The starting design was a 122-residue nanobody set against a Streptomyces protein of the pyridoxamine 5'-phosphate oxidase family, or possibly one domain of it. All structures and outcomes here were computed, so they describe predicted binding and not measurements.

Target: MKSDPAVTTPSSPAVSMPGRQMEELSADEALQLLGTVELGRIVFTRHALPAVRPVNHLLDAGDIIVQVQDGSTLAAVLAAQGDAGVVVAYEADVIDQGERLGWSVVATGYATVVTAPSEIERYGHLLQPWVEGTASGAIRIRPDIVTGFRLRESST

Starting nanobody: QVQLVESGGGLVQPGGSLRLSCAASGFTISFSIMGWYRQAPGKQRELVARFGALNLAKYADSVKGRFTISGDNAKNTVYLQMNSLKPEDTAVYYCNALLGSYRPDRPVEDYWGQGTQVTVSS

The predicted pose of the binder on its target:
Amino acid sequence: MKSDPAVTTPSSPAVSMPGRQMEELSADEALQLLGTVELGRIVFTRHALPAVRPVNHLLDAGDIIVQVQDGSTLAAVLAAQGDAGVVVAYEADVIDQGERLGWSVVATGYATVVTAPSEIERYGHLLQPWVEGTASGAIRIRPDIVTGFRLRESST
Amino acid sequence: QVQLVESGGGLVQPGGSLRLSCAASGFTISFSIMGWYRQAPGKQRELVARFGALNLAKYADSVKGRFTISGDNAKNTVYLQMNSLKPEDTAVYYCNALLGSYRPDRPVEDYWGQGTQVTVSS
């Protein structure tokens, strides 16, 4: 087992499972990976408590577009805020627990309701919901802070 | 330029199998969400299967357990394995790619193939 990032260096003998290296992602790499999946988690504050919801998304011109269902807690929070929006975090990942390989991305920024009728219609056609229900709108998250990591095999 | 070219459709007996292929060019399938849709005469186009990174796939309820979507990154090709075909599977099948964009000057776009006919004869 080895933690050193050596090129082709042989590993020391170990009795445990192989270690993984954690690589920090650039913001562009992280957002590109976010665009390869359709499911993530939006994290927001409701009544001073954290809330987390699984949601469908796509990336449009650097923005995260999230489908919301009619009557959801998230829709209610954003409706109450109007044009002001709320700060949210958005997380998506693909991690194989058996191989302990994959990636995770978090984007933090303001979420606002999509109000332009043409965009509402366009996103309604492009988003493919993973959770059944009546989809009634879309939310735009502008990523201000984007971080992420990748778990990969150690070359030694 | 982005192109999606479907193949593998045809006439098949009920209970039979077909494998559809979608050869992609102009982009790398591992960086997009790929899918198969179908449209029967007189009906709206409906989702059949979709997947993105690491083969996380979603299927329409009507095809679960019978159809499998997969990708070959080396060939830049997406497949739909269709088993236990039924007459109600008769439709034109379309490949779709959703290309999300992190770049502020590039909107999200989707692309469609021209379709391949699948007919399950009675």
């Amino acid at each position: 087992m080895k933690s050193d990032p050596a090129v082709t260096t042989p590993s020391s003998p170990a009795v445990s499972m192989p270690g993984r290296q954690m690589e920090e992602l650039s913001a562009d790499e992280a957002l590109q990976l976010l665009g390869t999946v359709e499911l993530g988690r939006i994290v927001f504050t409701r009544h001073a408590l954290p809330a987390v919801r699984p949601v469908n998304h796509l990336l449009d011109a650097g923005d995260i577009i999230v489908q919301v269902q009619d009557g959801s807690t998230l829709a209610a929070v954003l409706a109450a805020q109007g044009d002001a929006g709320v700060v949210v975090a958005y997380e998506a990942d693909v991690i194989d627990q058996g191989e302990r390989l994959g990636w995770s991305v978090v984007a933090t920024g303001y979420a606002t309701v999509v109000t332009a009728p043409s965009e509402i219609e366009r996103y309604g056609h492009l988003l493919q919901p993973w959770v059944e229900g009546t989809a009634s709108g879309a939310i735009r998250i502008r990523p201000d802070i984007v971080t992420g990591f990748r778990l990969r095999e150690s070359s030694t | 330029q982005v192109q999606l070219v479907e193949s593998g459709g045809g006439l098949v007996q009920p209970g039979g199998s077909l494998r559809l292929s979608c050869a992609a060019s102009g982009f790398t399938i591992s960086f997009s969400i790929m899918g198969w849709y179908r449209q029967a005469p007189g009906k709206q186009r409906e989702l059949v299967a979709r997947f993105g990174a690491l083969n996380l796939a979603k299927y329409a309820d009507s095809v679960k357990g019978r159809f499998t979507i997969s990708g070959d990154n080396a060939k830049n090709t997406v497949y739909l394995q269709m088993n236990s075909l039924k007459p109600e599977d008769t439709a034109v099948y379309y490949c779709n790619a959703l290309l999300g964009s992190y770049r502020p000057d590039r909107p999200v776009e989707d692309y469609w193939g021209q379709g391949t006919q699948v007919t399950v004869s009675s």

Residues are numbered sequentially along each chain, without an antibody numbering scheme. The nanobody's CDR3 ran along the target's L58–G62 strand and loop, making backbone hydrogen bonds through S101, R106 and V108, while its Y102 and D110 rested on target helices. CDR1 and CDR2 covered the target's Q32 and T36–E38 and reached V94. The nanobody's Y37, R50 and K58 met the target's Q128–W130 loop.

## Mutant 1: R50H

R50, in CDR2, formed a salt bridge with the target's E38 and lay against Q128. The R50H variant was predicted to bind far less strongly than the starting design. It could not be placed reliably on the target. Histidine is shorter than arginine and mostly neutral, so the likely cost was the charge pair with E38.

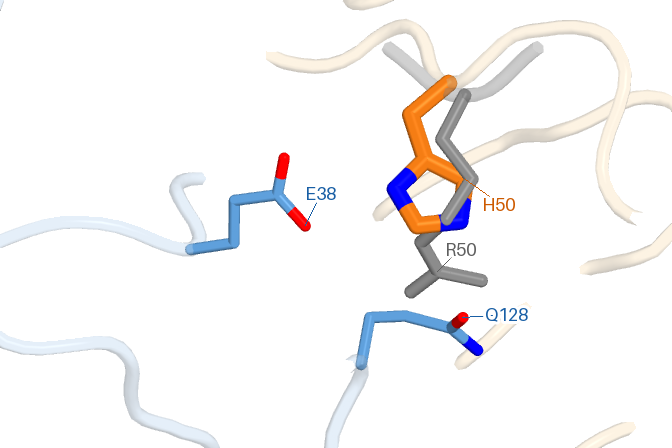
R50H beside the target's E38 and Q128, with the old side chain gray, the new one orange and target residues blue. Dashes in these pictures mark polar contacts in a single prediction; the text follows the consensus of the predictions, so the two can differ.

## Mutant 2: S30L+R50L

S30, in CDR1, only grazed the target's T36, while R50 held E38 and Q128. The predicted interaction between the target and the S30L+R50L variant suffered severely, and its binding geometry was uncertain. Leucine cannot pair with a carboxylate, which made position 50 the natural suspect, although S30L may have contributed.

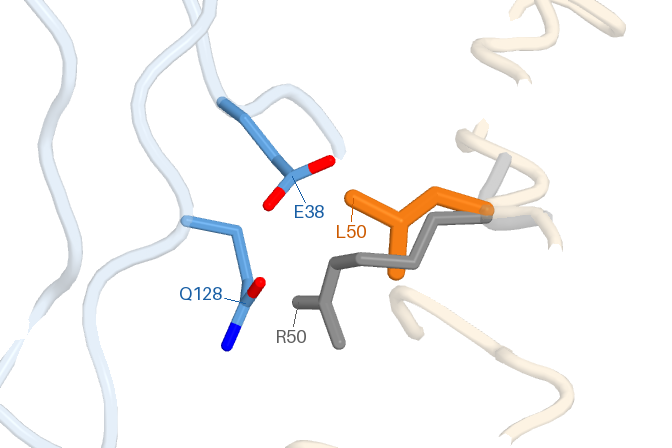
R50L, laid onto the earlier design's pose, near the target's E38 and Q128.

## Mutant 3: L98Y

L98, in CDR3, made light contact with the target's L58 and L126. Consider L98Y, which greatly worsened predicted binding. No dependable pose emerged. A rigid ring with a polar tip may have been too bulky for the space by these leucines, a reminder that light contact need not mean spare room.

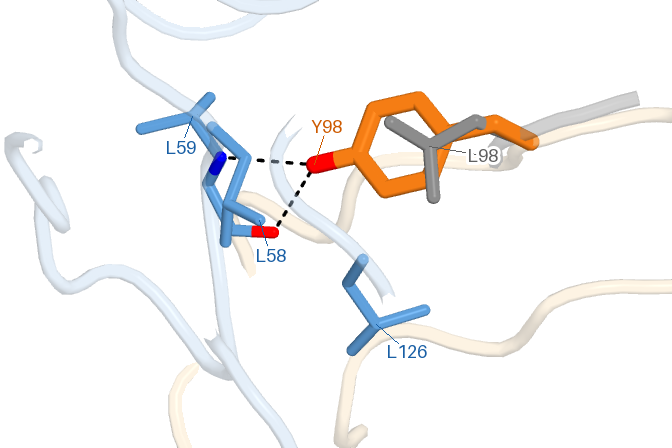
L98Y with the target's L58, L59 and L126.

## Mutant 4: P107L

P107, in CDR3, brushed the target's D60, A61 and R122. Once P107L was introduced, the modelled interaction weakened sharply, and the nanobody had no well-defined placement. Proline restricts the backbone, and this one sat between R106 and V108, whose main chains both bonded to the target. It may have held them in position.

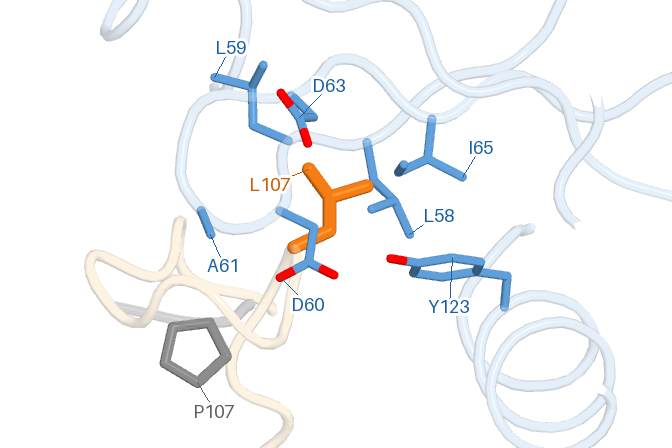
P107L, laid onto the earlier design's pose, near target residues including L58, D60 and A61.

## Mutant 5: I33Y+L56K

I33, in CDR1, nestled against the target's T36, V37 and E38, and L56, in CDR2, skimmed V94. The I33Y+L56K variant showed greatly reduced predicted binding, with no trustworthy pose. Tyrosine may have crowded the spot that isoleucine filled, or lysine may have suited the neighbourhood of a valine poorly. The two effects could not be separated.

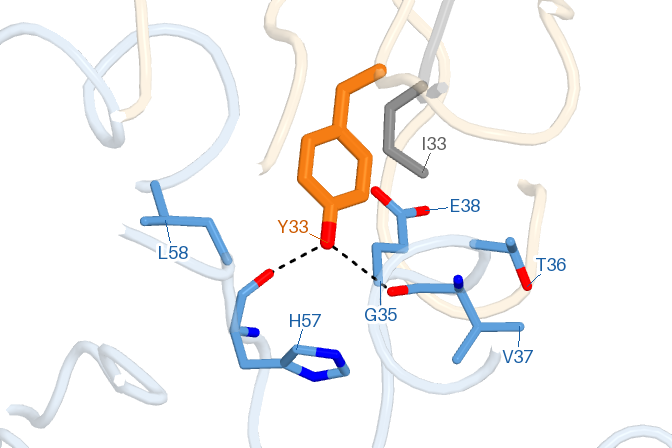
I33Y against the target's G35–E38 stretch, with H57 and L58.

## Mutant 6: R50K+Y102R

R50 paired with the target's E38, and Y102, in CDR3, lay across D28, L31 and Q32 of a target helix. Carrying R50K+Y102R, the modelled complex appeared far less stable than the running best, still the starting design. Its arrangement was unresolved. Lysine kept the charge but lacked arginine's reach and forked hydrogen-bonding group, while Y102R removed an aromatic face from the helix. Either could explain the loss.

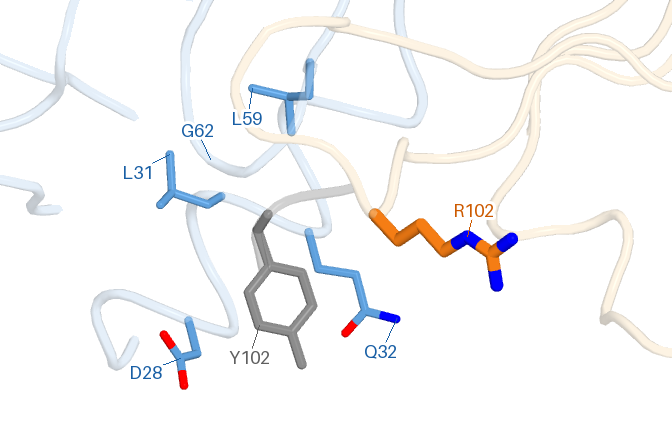
Y102R, laid onto the earlier design's pose, near target residues including D28, L31 and Q32.

## Mutant 7: G100S

G100, in CDR3, made only marginal contact with the target's L59. The G100S variant was predicted to bind more strongly, and it became the running best. Serine settled against the target's G35 and L59 and hydrogen-bonded to the L59 backbone. A small polar side chain seemed to fill a gap and satisfy a main-chain group, and may also have made the loop less flexible.

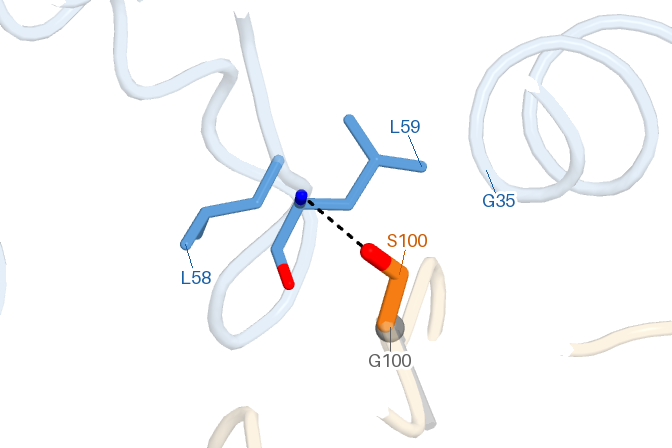
G100S with the target's G35, L58 and L59.

## Mutant 8: K58A

In the G100S design, K58 of CDR2 formed a salt bridge with the target's E38. The predicted interaction between the target and the K58A variant suffered, and the mutation was dropped. Alanine kept no lasting contact with the target. The position apparently needed a long, basic side chain to reach a partner across the interface.

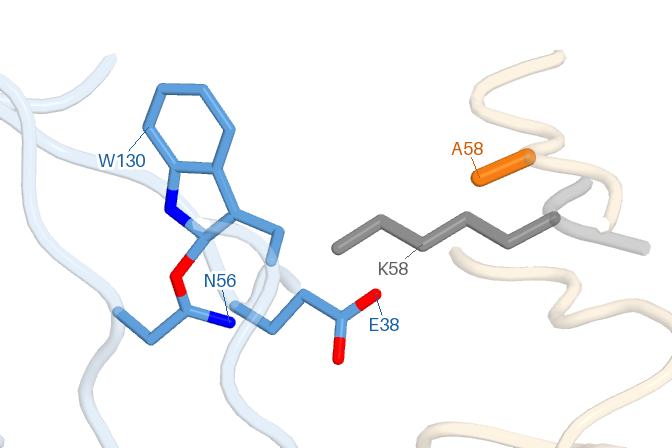
K58A with the target's E38, N56 and W130.

## Mutant 9: D110E

D110, in CDR3, rested on the target's helical L126. Consider D110E, which tended to leave predicted binding alone and was not retained. Glutamate kept the L126 contact and added a hydrogen bond to the target's H125. Such a bond may gain little if it only replaces bonds to water while pinning down a more flexible side chain.

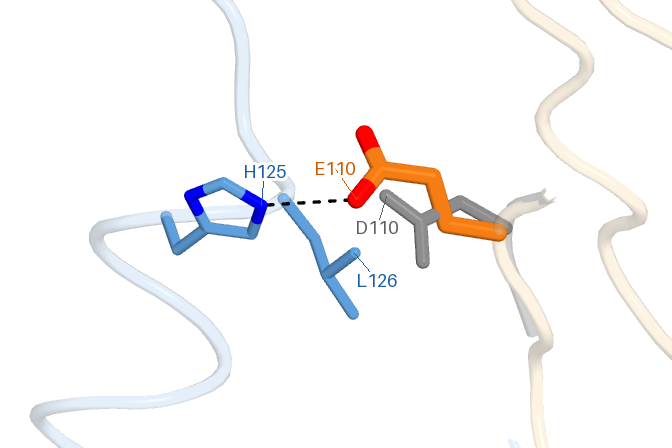
D110E with the target's H125 and L126.

## Mutant 10: F31L+K58R

In the running best, F31 of CDR1 touched the target's Q32 and T36, and K58 paired with E38. Once F31L+K58R was introduced, the predicted interaction strengthened, and both mutations joined G100S in the running best. The new leucine touched Q32 alone, while arginine kept the salt bridge and also lay against the target's W130. A flat guanidinium group suits an aromatic neighbour, which offered a plausible explanation, but neither mutation was tested alone.

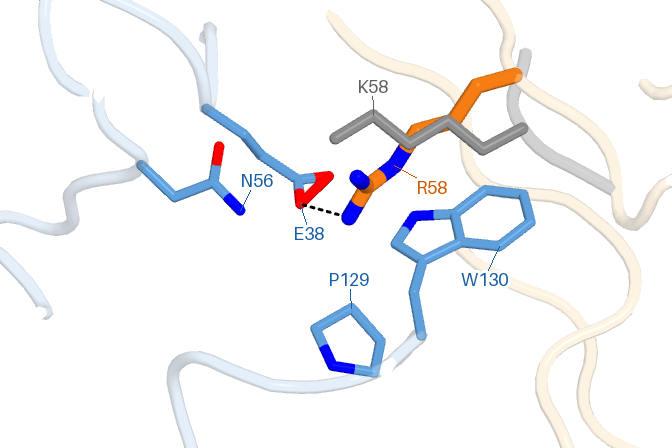
K58R with the target's E38, N56, P129 and W130.

## Mutant 11: V108A

V108, in CDR3, leaned on the target's L58 and D60, and its backbone hydrogen-bonded to D60 and R122. The V108A variant showed essentially unchanged predicted binding and was not kept. Alanine lost the L58 contact but still touched D60 and preserved the backbone bonds. The main chain therefore seemed to do most of the work here.

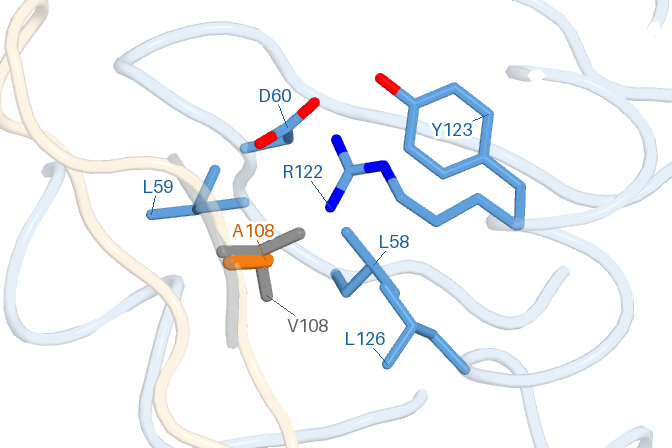
V108A with target residues including L58, D60 and R122.

## Mutant 12: D110E

D110 still lay against the target's L126 when this mutation was repeated, now with F31L+K58R present. Carrying D110E, the modelled complex appeared about as stable as the running best, so aspartate stayed. Glutamate again touched L126 and bonded to H125, while the nanobody's A53 lost its packing against the target's T36. The added hydrogen bond brought no evident net gain in either background.

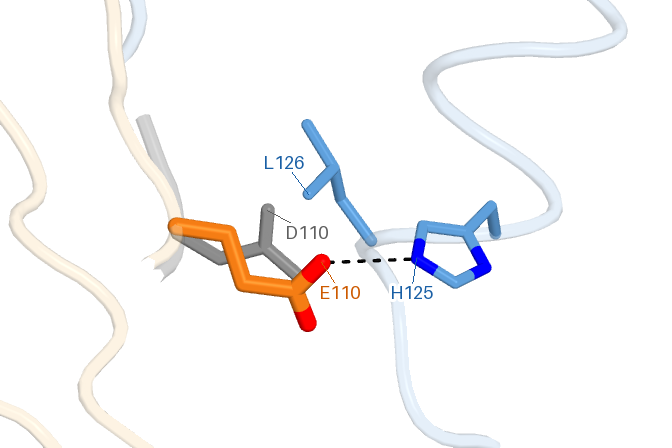
D110E beside the target's H125 and L126.

## Mutant 13: L54G

L54, in CDR2, had only a glancing contact with the target's V94 in the running best. The L54G variant was predicted to bind more strongly, and the mutation was carried forward. Glycine remained just within reach of V94. Elsewhere, the nanobody's R58 gained a hydrogen bond to the target's Q128 backbone, and its R50 stopped packing against E38, though their salt bridge survived. The local contacts did not explain the gain, but glycine's backbone freedom may have let CDR2 settle more comfortably.

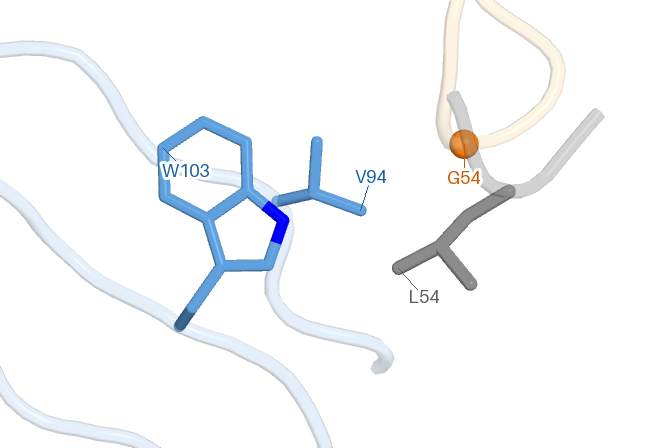
L54G with the target's V94 and W103.

## Mutant 14: L56W

L56, in CDR2, had no persistent contact with the target at this stage. The modelled interaction between the target and the L56W variant suffered, so leucine stayed. Tryptophan hydrogen-bonded to the target's T36 backbone and pressed against V37 and E38. However, the nanobody's R58 lost its bond to the P129 backbone, and its L98 lost contact with the target's L126. The large ring may have made its own contacts by shifting the nanobody away from more useful ones.

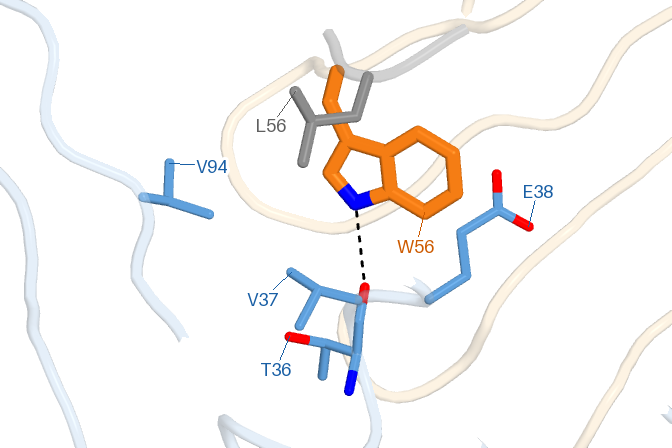
L56W with the target's T36, V37, E38 and V94.

## Mutant 15: V108A

With L54G in place, V108 still touched the target's L58 and D60 and made backbone bonds to D60 and R122. Consider V108A in this setting, where it left predicted binding about level and was set aside. As before, only the L58 contact went, supporting the view that valine's extra methyl groups added little.

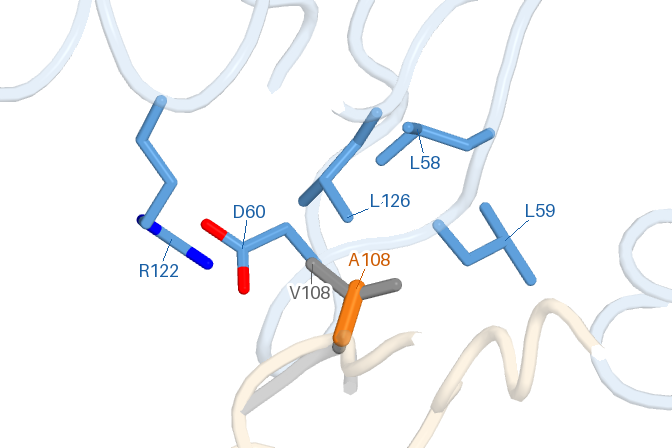
V108A among the target's L58, L59, D60, R122 and L126.

## Mutant 16: A53S

A53, in CDR2, sat against the target's T36 and shared a backbone-to-backbone hydrogen bond with it. Once A53S was introduced, the predicted interaction persisted largely unaltered, and alanine was retained. Serine made the same contacts. Its hydroxyl found no new target partner, and either small residue seemed to allow the backbones to meet.

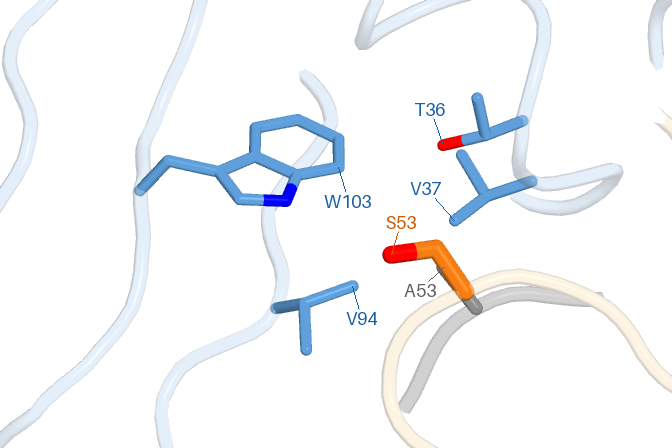
A53S with the target's T36, V37, V94 and W103.

## Mutant 17: I33L+L98K

I33 spanned the target's T36, V37 and E38, and L98 by now sat snugly against the target's L58 and L126. The I33L+L98K variant showed greatly reduced predicted binding and was discarded. Leucine at 33 reached only V37, lysine at 98 touched only L126, and the nanobody's V108 lost its backbone bond to the target's R122. Altered branching at 33 and a charge beside hydrophobic residues at 98 were both plausible causes, and neither was isolated.

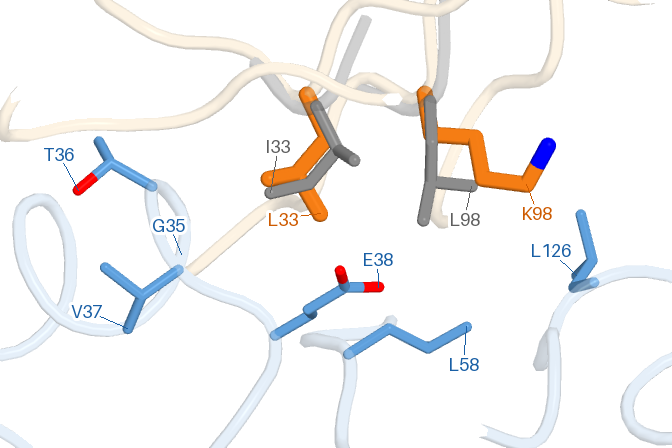
I33L+L98K with target residues including T36, V37, E38, L58 and L126.

## Mutant 18: R58I

The nanobody's R58 now hydrogen-bonded to the backbone of the target's Q128 and P129 and lay against Q128 and W130. Carrying R58I, the modelled complex appeared far less stable than the running best, and the mutation was rejected. No reliable pose was found. Like alanine, isoleucine lacks charge, length and side-chain hydrogen-bond donors, so it presumably could not hold this loop.

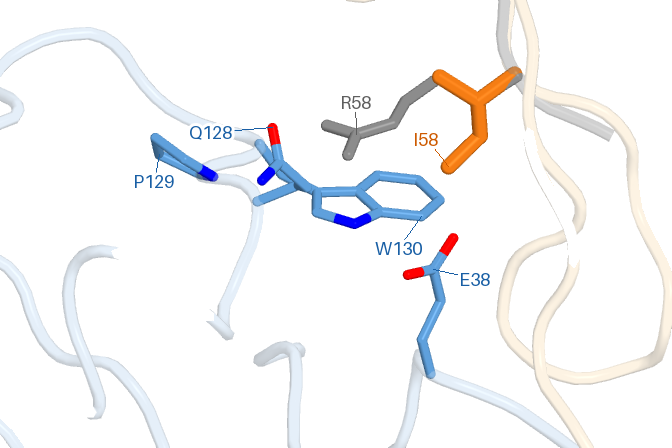
R58I, laid onto the earlier design's pose, near the target's E38, Q128, P129 and W130.

## What the predictions favored

The best design overall carried F31L+L54G+K58R+G100S. It was predicted to bind far better than the start, with a confidently modelled interface.

Final nanobody: QVQLVESGGGLVQPGGSLRLSCAASGFTISLSIMGWYRQAPGKQRELVARFGAGNLARYADSVKGRFTISGDNAKNTVYLQMNSLKPEDTAVYYCNALLSSYRPDRPVEDYWGQGTQVTVSS

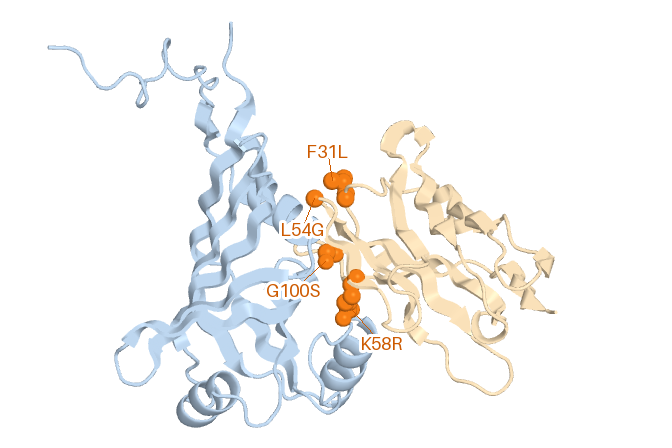
The whole final complex, with the target pale blue, the nanobody pale orange and the side chains that differ from the start as orange spheres.

The predictions favored a CDR3 that bonded closely to the target's L59–G62 stretch. On the nanobody, this meant a small hydrogen-bonding serine at 100, proline at 107, and intact backbone bonds from 101, 106 and 108. Leucine at 98 suited the target's L58 and L126, where tyrosine fared badly. Isoleucine at 33 and tyrosine at 102 covered the target's T36–E38 and its D28–Q32 helix, though both were changed only alongside other mutations.

Around the target's E38 and Q128–W130 loop, the predictions favored long, basic side chains, with arginine at nanobody positions 50 and 58 in the best design and Y37 bonding to the target's Q128. Glycine was preferred to leucine at 54, while conservative changes at 53, 108 and 110 made little difference.

The changes to avoid were shorter, uncharged residues at 50 or 58, large aromatics at 56 or 98, and loss of the proline at 107. Extra contacts alone did not ensure better predicted binding, particularly when they came at the expense of existing ones.